The target was a metal-binding protein from Alphaproteobacteria, or possibly one domain of it.

Target sequence: MTMNICICMTCAPAASVTVSKLRLMAAISAAGLTDIVSVSTTACLGACQTPSSVALQGQGRASYLFSGICFDTDIDDLIATCCTYLKAPSGWIEDARPCGRLRSCLRARIPALPEQEG

Starting minibinder sequence: SMSDAEIARRAKKLLKEAHKKDPNISAAEMMAIVRQFAKDNDADIDFDNPESPLMKVILITIAALQLKGSPKAKRVLEKQLRKVERELAQN

Predicted structure:
Amino acid sequence: MTMNICICMTCAPAASVTVSKLRLMAAISAAGLTDIVSVSTTACLGACQTPSSVALQGQGRASYLFSGICFDTDIDDLIATCCTYLKAPSGWIEDARPCGRLRSCLRARIPALPEQEG
Amino acid sequence: SMSDAEIARRAKKLLKEAHKKDPNISAAEMMAIVRQFAKDNDADIDFDNPESPLMKVILITIAALQLKGSPKAKRVLEKQLRKVERELAQN
């Protein structure tokens, strides 16, 4: 797996979180990204006052925190954001136009850890 | 008492009927329908365990019904649903 999408499990009832995860995983599969993108759930990401919270992460890549994600309507923009993130050097997105509504949902962007010089 | 396979079949039918009547029905509303069904029929559903086979049928059905557009994604969910249903029927 090159990247992971982390869904906040405390933003909504457990059943709703699971339904959102299932829909997202199905969209990942439909986009041909099953071997590249994984989905997990986690405890509070610190943004539950504007639910739902989602984080993007990957080894050697920047980390992104989004809030206010609507899994009914934002799935296509989330997939487009994953594609943009995968193409971006070290996951650092400079042109967020393909990300659609996720541009307005961004709460934090954390640079990748520096690589150890070899 | 109903078997898990019968519970799954009836729950799925109820969810499909509810979605047909209101295509914008929420996941929470659909879960409330299943909770009432379980109460009315003394069906043994562990609502606190989303990994149980019965809950998987319920949750995958809700996800597939709510999915608007993307026929490929809907087919993925329906394939997963058939797999869980076959496992229930073998018991």

All structures and effects on binding were computed, and none was measured experimentally.

Trial 1 changed A to Y at position 63, in helix 3 of the binder, and was predicted to give a far poorer binder than the starting design. The small methyl group of A63 had rested against target L22 and R23, whereas the tyrosine variant could not be placed reliably on the target. An aromatic ring was probably too large for so close an approach. The starting design remained the incumbent.

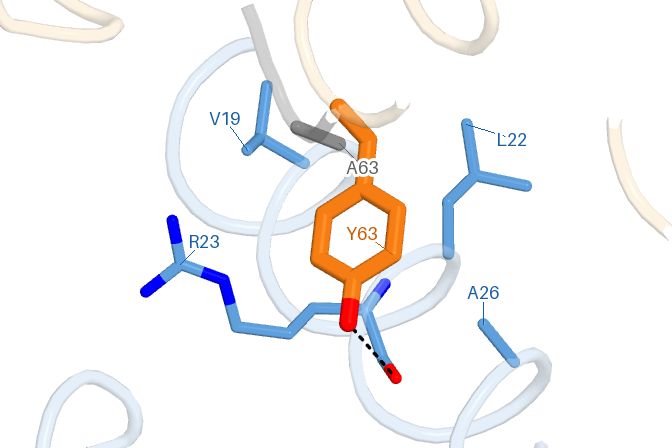
A to Y at position 63, with the old side chain in gray, the new one in orange and target V19, L22, R23 and A26 in blue. The close-ups each come from a single predicted structure, whose polar contacts are dashed; some don't hold up in repeat predictions, and the text doesn't count them.

In trial 2, S to N at position 70, in the loop after binder helix 3, made for a better predicted binder. S70 had only grazed target A30, while the longer amide of N70 brushed target A27, A30 and D76. Binder Q66 also settled against target R23. Since the asparagine contacts were so light, the benefit may have come partly from this adjustment nearby. The change was carried forward.

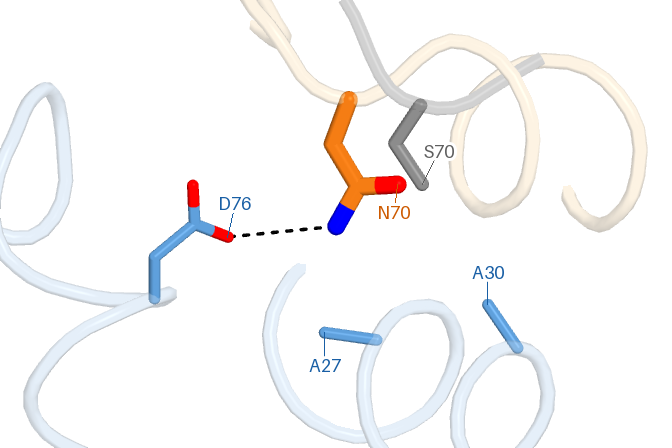
S to N at position 70, with target A27, A30 and D76.

With V to L at position 76, in binder helix 4, the modeled binding in trial 3 was about as strong as the incumbent's. V76 had lain against target A26 and S29, and L76 met S29 and A30 instead. Exchanging one alanine neighbor for another apparently left a similar amount of nonpolar surface covered. Valine was retained.

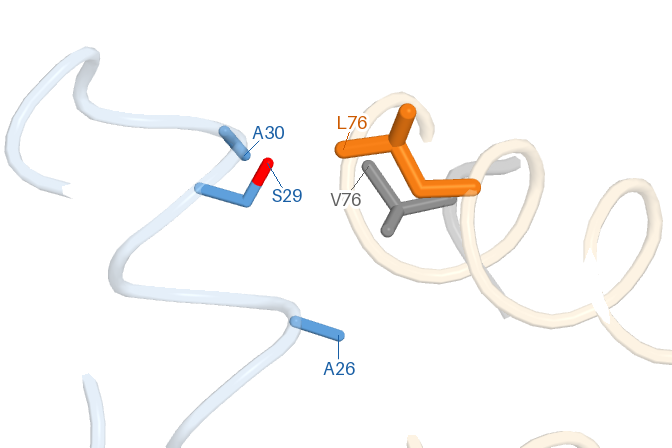
V to L at position 76, with target A26, S29 and A30.

Trial 4 paired L to N at position 54 with Q to E at position 66, both in binder helix 3, and the prediction was a probable impairment. Neither residue at position 54 touched the target consistently. Q66 had lain against target R23 and hydrogen-bonded to it through both side chain and backbone, but E66 only skimmed target V19 and R23. Although glutamate can pair with arginine, no salt bridge appeared. The lost hydrogen bonds were a plausible cause, though an effect of N54 on the binder's own fold could not be excluded. Neither change was kept.

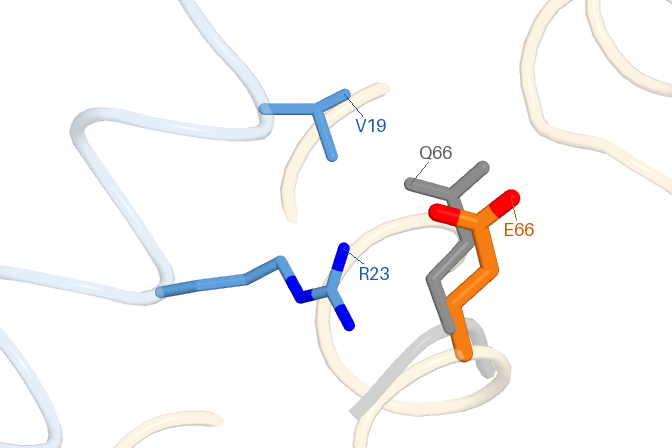
Q to E at position 66, with target V19 and R23.

Trial 5, V to Y at position 76, registered no appreciable difference from the incumbent in predicted binding. The ring kept valine's contacts with target A26 and S29 and extended to M25. Meanwhile, target R23 lost its packing with binder A63 and its hydrogen bond to the backbone of binder Q66. The gain and the losses may have canceled, and the incumbent stood.

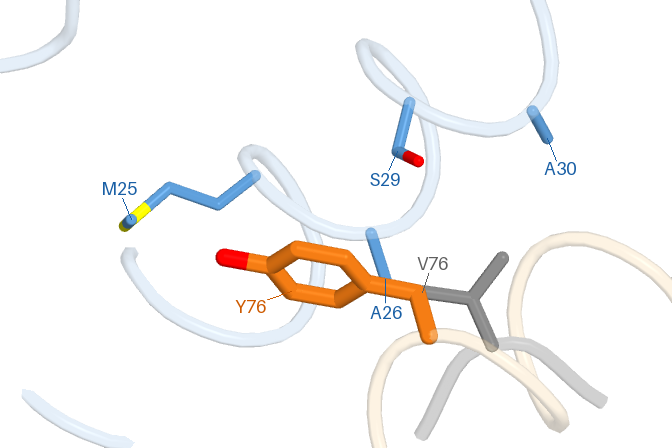
V to Y at position 76, with target M25, A26, S29 and A30.

Relative to the incumbent, A to L at position 63 together with A to L at position 73 made the trial 6 variant a far poorer predicted binder. L63 reached target V19 as well as L22 and R23, and L73, in helix 4, kept the alanine's contacts with target A26 and A27. However, the binder shifted. Its V76 gained target A30, but its I62 left target V19, and its Q66 lost both packing and the backbone hydrogen bond with target R23. Crowding at position 63 would agree with trial 1, although the two changes were not separated. Both were discarded.

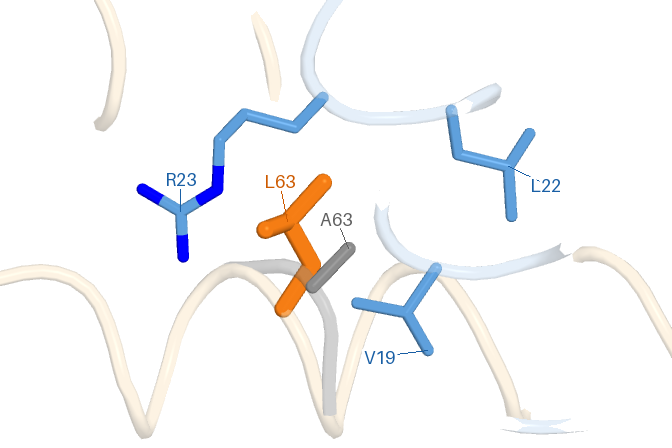
A to L at position 63, with target V19, L22 and R23.

In trial 7, L to F at position 77, in binder helix 4, made for a much worse binder in the model. L77 had fitted against target L22 and A26. The variant docked differently, with F77 against target M9 and A14. The rigid ring probably could not occupy the space that suited leucine, despite being hydrophobic too. Leucine stayed.

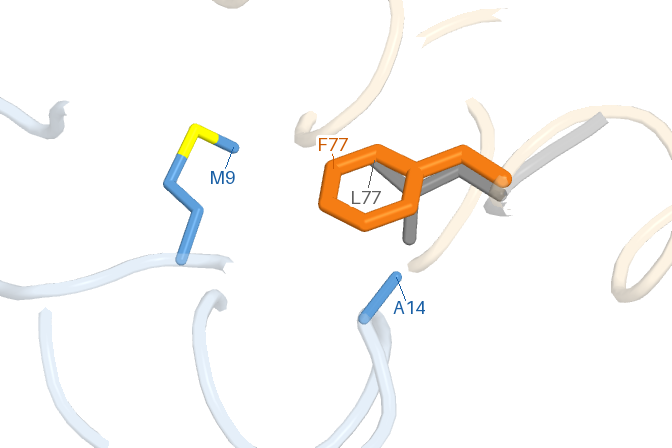
L to F at position 77, with the old binder overlaid on the new pose beside target M9 and A14.

With A to I at position 63, binding in trial 8 was computed to be far weaker than the incumbent's. Where alanine had sat against target L22 and R23, isoleucine yielded no dependable docking arrangement. A branched aliphatic side chain thus fared as poorly as tyrosine, suggesting that size was the main constraint. The change was dropped.

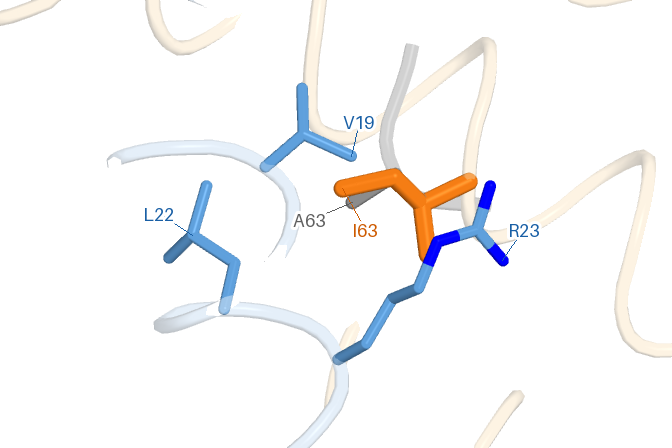
A to I at position 63, with target V19, L22 and R23.

Trial 9 changed P to L at position 50, in the loop before binder helix 3, and the prediction was a probable improvement. Proline had made no persistent contact with the target, whereas leucine reached target A14. The longer nonpolar side chain appeared to extend the interface at one end of the target's helical surface. This variant became the incumbent.

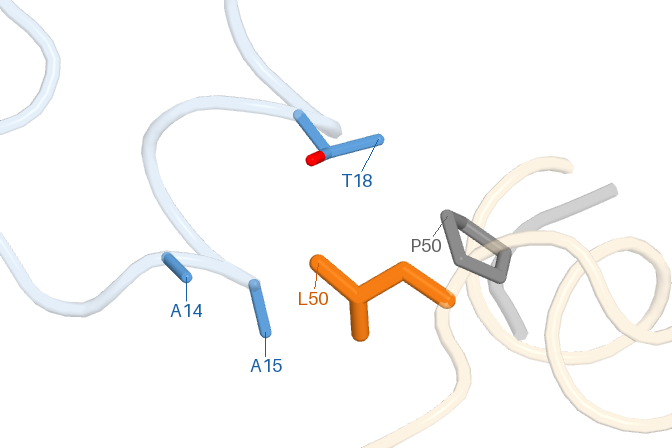
P to L at position 50, with target A14, A15 and T18.

Trial 10, N to Y at position 70, registered as a predicted regression from the incumbent. N70 had lightly touched target A27 and A30, while Y70 lay against target I75. This added packing did not explain the decline, though the binder loop may simply have been better suited to a compact amide. Asparagine was retained.

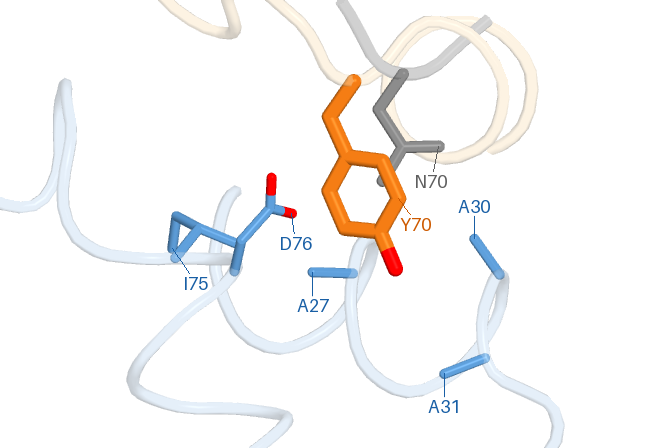
N to Y at position 70, with target A27, A30, A31, I75 and D76.

Relative to the incumbent, I to M at position 60 with Q to D at position 66 gave a poorer predicted binder in trial 11. M60, in helix 3, contacted target L22 as isoleucine had. D66 still touched target R23, but it lacked glutamine's hydrogen bonds and placed a negative charge near target D72. Binder L77 also lost contact with target L22 and A26. Charge repulsion, missing hydrogen bonds and looser packing could all have contributed, so neither change could be blamed alone. Both were set aside.

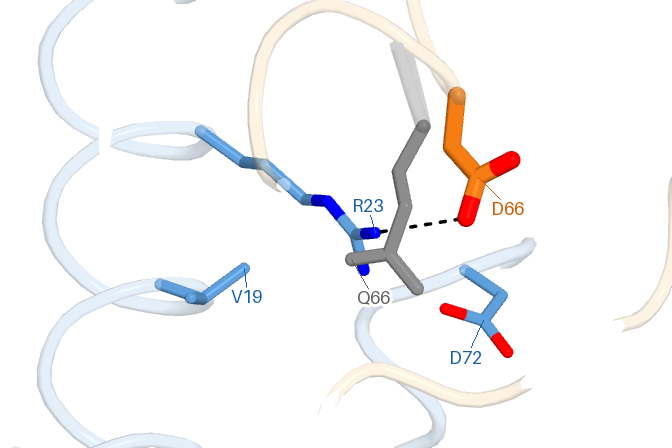
Q to D at position 66, with target V19, R23 and D72.

In trial 12, A to Y at position 73 made for essentially unchanged predicted binding. A73 had rested on target A26, whereas Y73 reached target A27, A30, I75 and D76 and hydrogen-bonded to D76. Binder L67 gained target I75, and the backbones of binder I62 and A63 formed hydrogen bonds to target R23. In exchange, binder Q66 lost its backbone bond to that arginine, and binder V76 left target S29. The position apparently had room for a ring, but the rearrangement brought no net benefit, and alanine stayed.

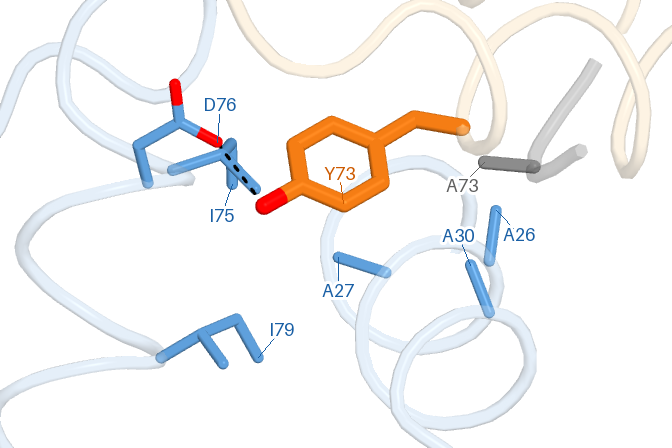
A to Y at position 73, with target A26, A27, A30, I75, D76 and I79.

With L to V at position 67 and Q to W at position 80, the modeled binding in trial 13 was stronger than the incumbent's. Loop position 67 only grazed target R23 with either side chain. In helix 4, Q80 had scarcely reached target L22, but W80 spread over L22, M25 and A26. Covering this nonpolar patch with a broad indole ring was the likelier source of the gain, although it was not tested alone. Both changes were carried forward.

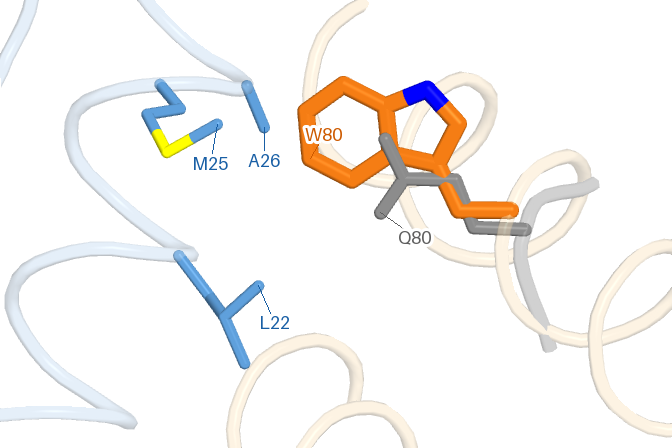
Q to W at position 80, with target L22, M25 and A26.

Trial 14 combined L to I at position 59 with V to L at position 67, and the prediction was a large impairment. L59, in binder helix 3, had nestled among target A15, T18 and V19, whereas I59 met T18, V19 and L22. Binder M31 lost target A15, and binder I60 and A63 both lost target L22, although A63 gained R23. The restored L67, like valine, only brushed target R23. Isoleucine branches closer to the backbone than leucine and may have disturbed the surrounding fit, but its effect was not isolated. The incumbent stood.

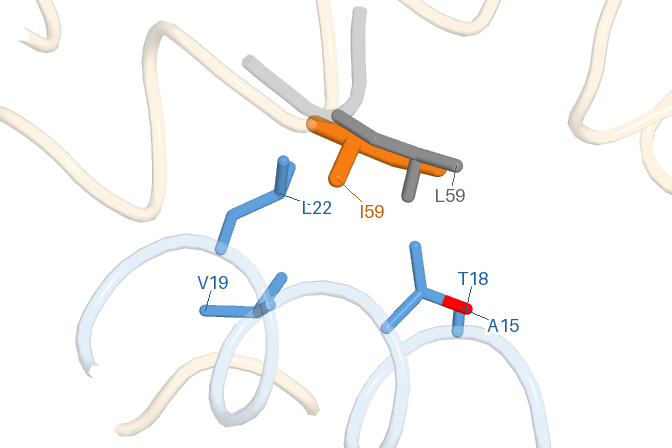
L to I at position 59, with target A15, T18, V19 and L22.

Trial 15, L to K at position 59, registered as a steep predicted regression from the incumbent. Leucine's packing against target A15, T18 and V19 gave way to a different binding arrangement, in which K59 formed a salt bridge with target D35. The largely nonpolar original site probably could not bury a charge, and the new ion pair evidently did not compensate. Leucine was kept.

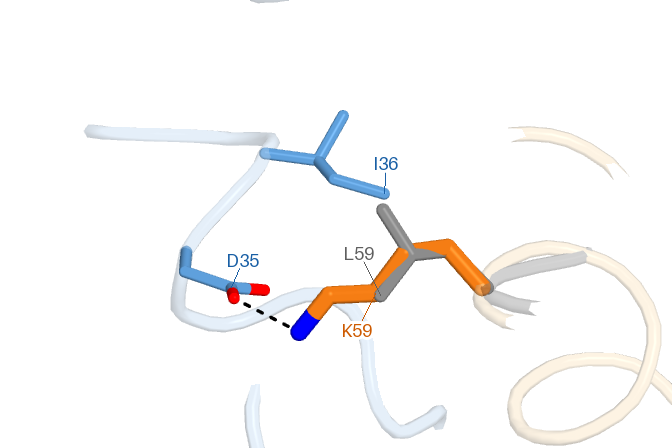
L to K at position 59, with the old binder overlaid on the new pose beside target D35 and I36.

Relative to the incumbent, A to W at position 63 with A to N at position 73 gave a far poorer predicted binder in trial 16. The two alanines had contacted target L22 and A26, respectively, and no trustworthy placement emerged for the variant. The bulk of tryptophan was the likely difficulty, given the earlier results at position 63, though a polar residue at position 73 may have added to it. Neither change was adopted.

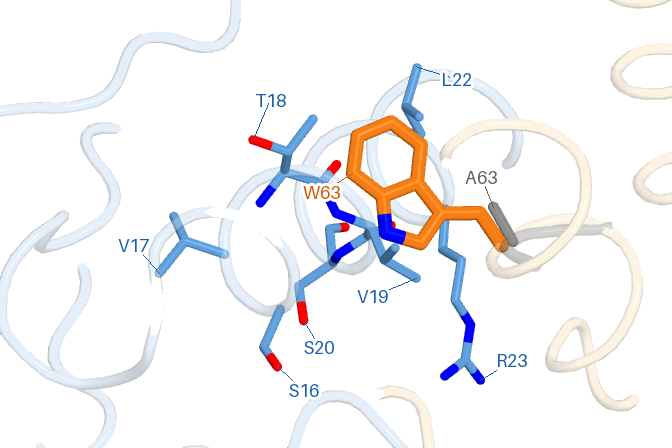
A to W at position 63, with the variant overlaid on the earlier design's pose near target T18, V19, S20, L22 and R23.

In trial 17, K to L at position 72, in binder helix 4, made for about the same predicted binding. K72 had lain against target A30 and hydrogen-bonded to its backbone. Leucine kept only the packing, suggesting that the hydrogen bond contributed little or that nonpolar contact made up for it. Lysine was retained.

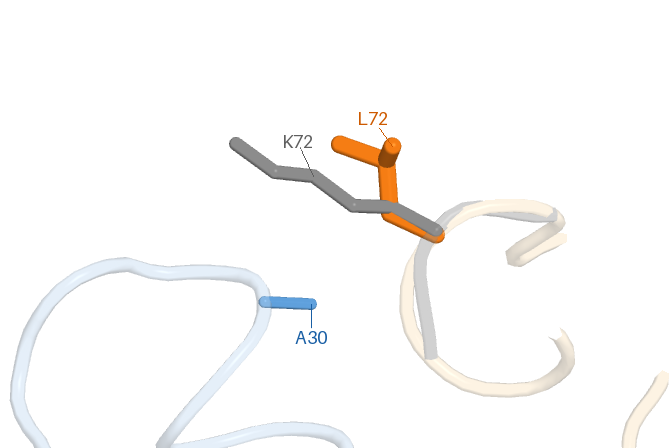
K to L at position 72, with target A30.

The best design overall was the trial 13 variant, which carried S to N at position 70, P to L at position 50, L to V at position 67 and Q to W at position 80. It was predicted to bind far better than the starting design, and its interface was modeled with confidence.

Final minibinder sequence: SMSDAEIARRAKKLLKEAHKKDPNISAAEMMAIVRQFAKDNDADIDFDNLESPLMKVILITIAALQVKGNPKAKRVLEKWLRKVERELAQN

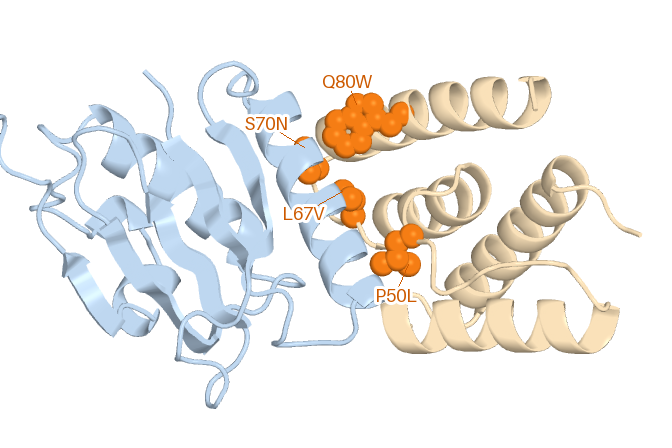
The whole final complex, with the target in pale blue, the binder in pale orange and the side chains that differ from the start as orange spheres.

Overall, the predictions favored a closely fitted nonpolar face along the target's helical surface from A14 to A30. Binder A27, M31, L59 and I62 covered the patch formed by target A15, T18 and V19, while binder I60, A63, A73, V76 and L77 covered target L22, A26 and S29. The preferred residues in this core were leucine at positions 59 and 77 and the small alanine at position 63. Better predicted binding accompanied hydrophobic side chains added where contact had been sparse, with leucine at position 50 meeting target A14 and tryptophan at position 80, introduced alongside V67, covering target L22, M25 and A26. Neutral amides were favored at position 66, where glutamine hydrogen-bonded to target R23, and at loop position 70, where asparagine did best.

Binder positions 72, 73 and 76 each tolerated a different side chain without predicted gain. The models argued against added bulk at position 63, lysine at position 59, phenylalanine at position 77 and tyrosine at position 70. On the less direct evidence of paired changes, they also disfavored isoleucine at position 59 and acidic residues at position 66, near target D72.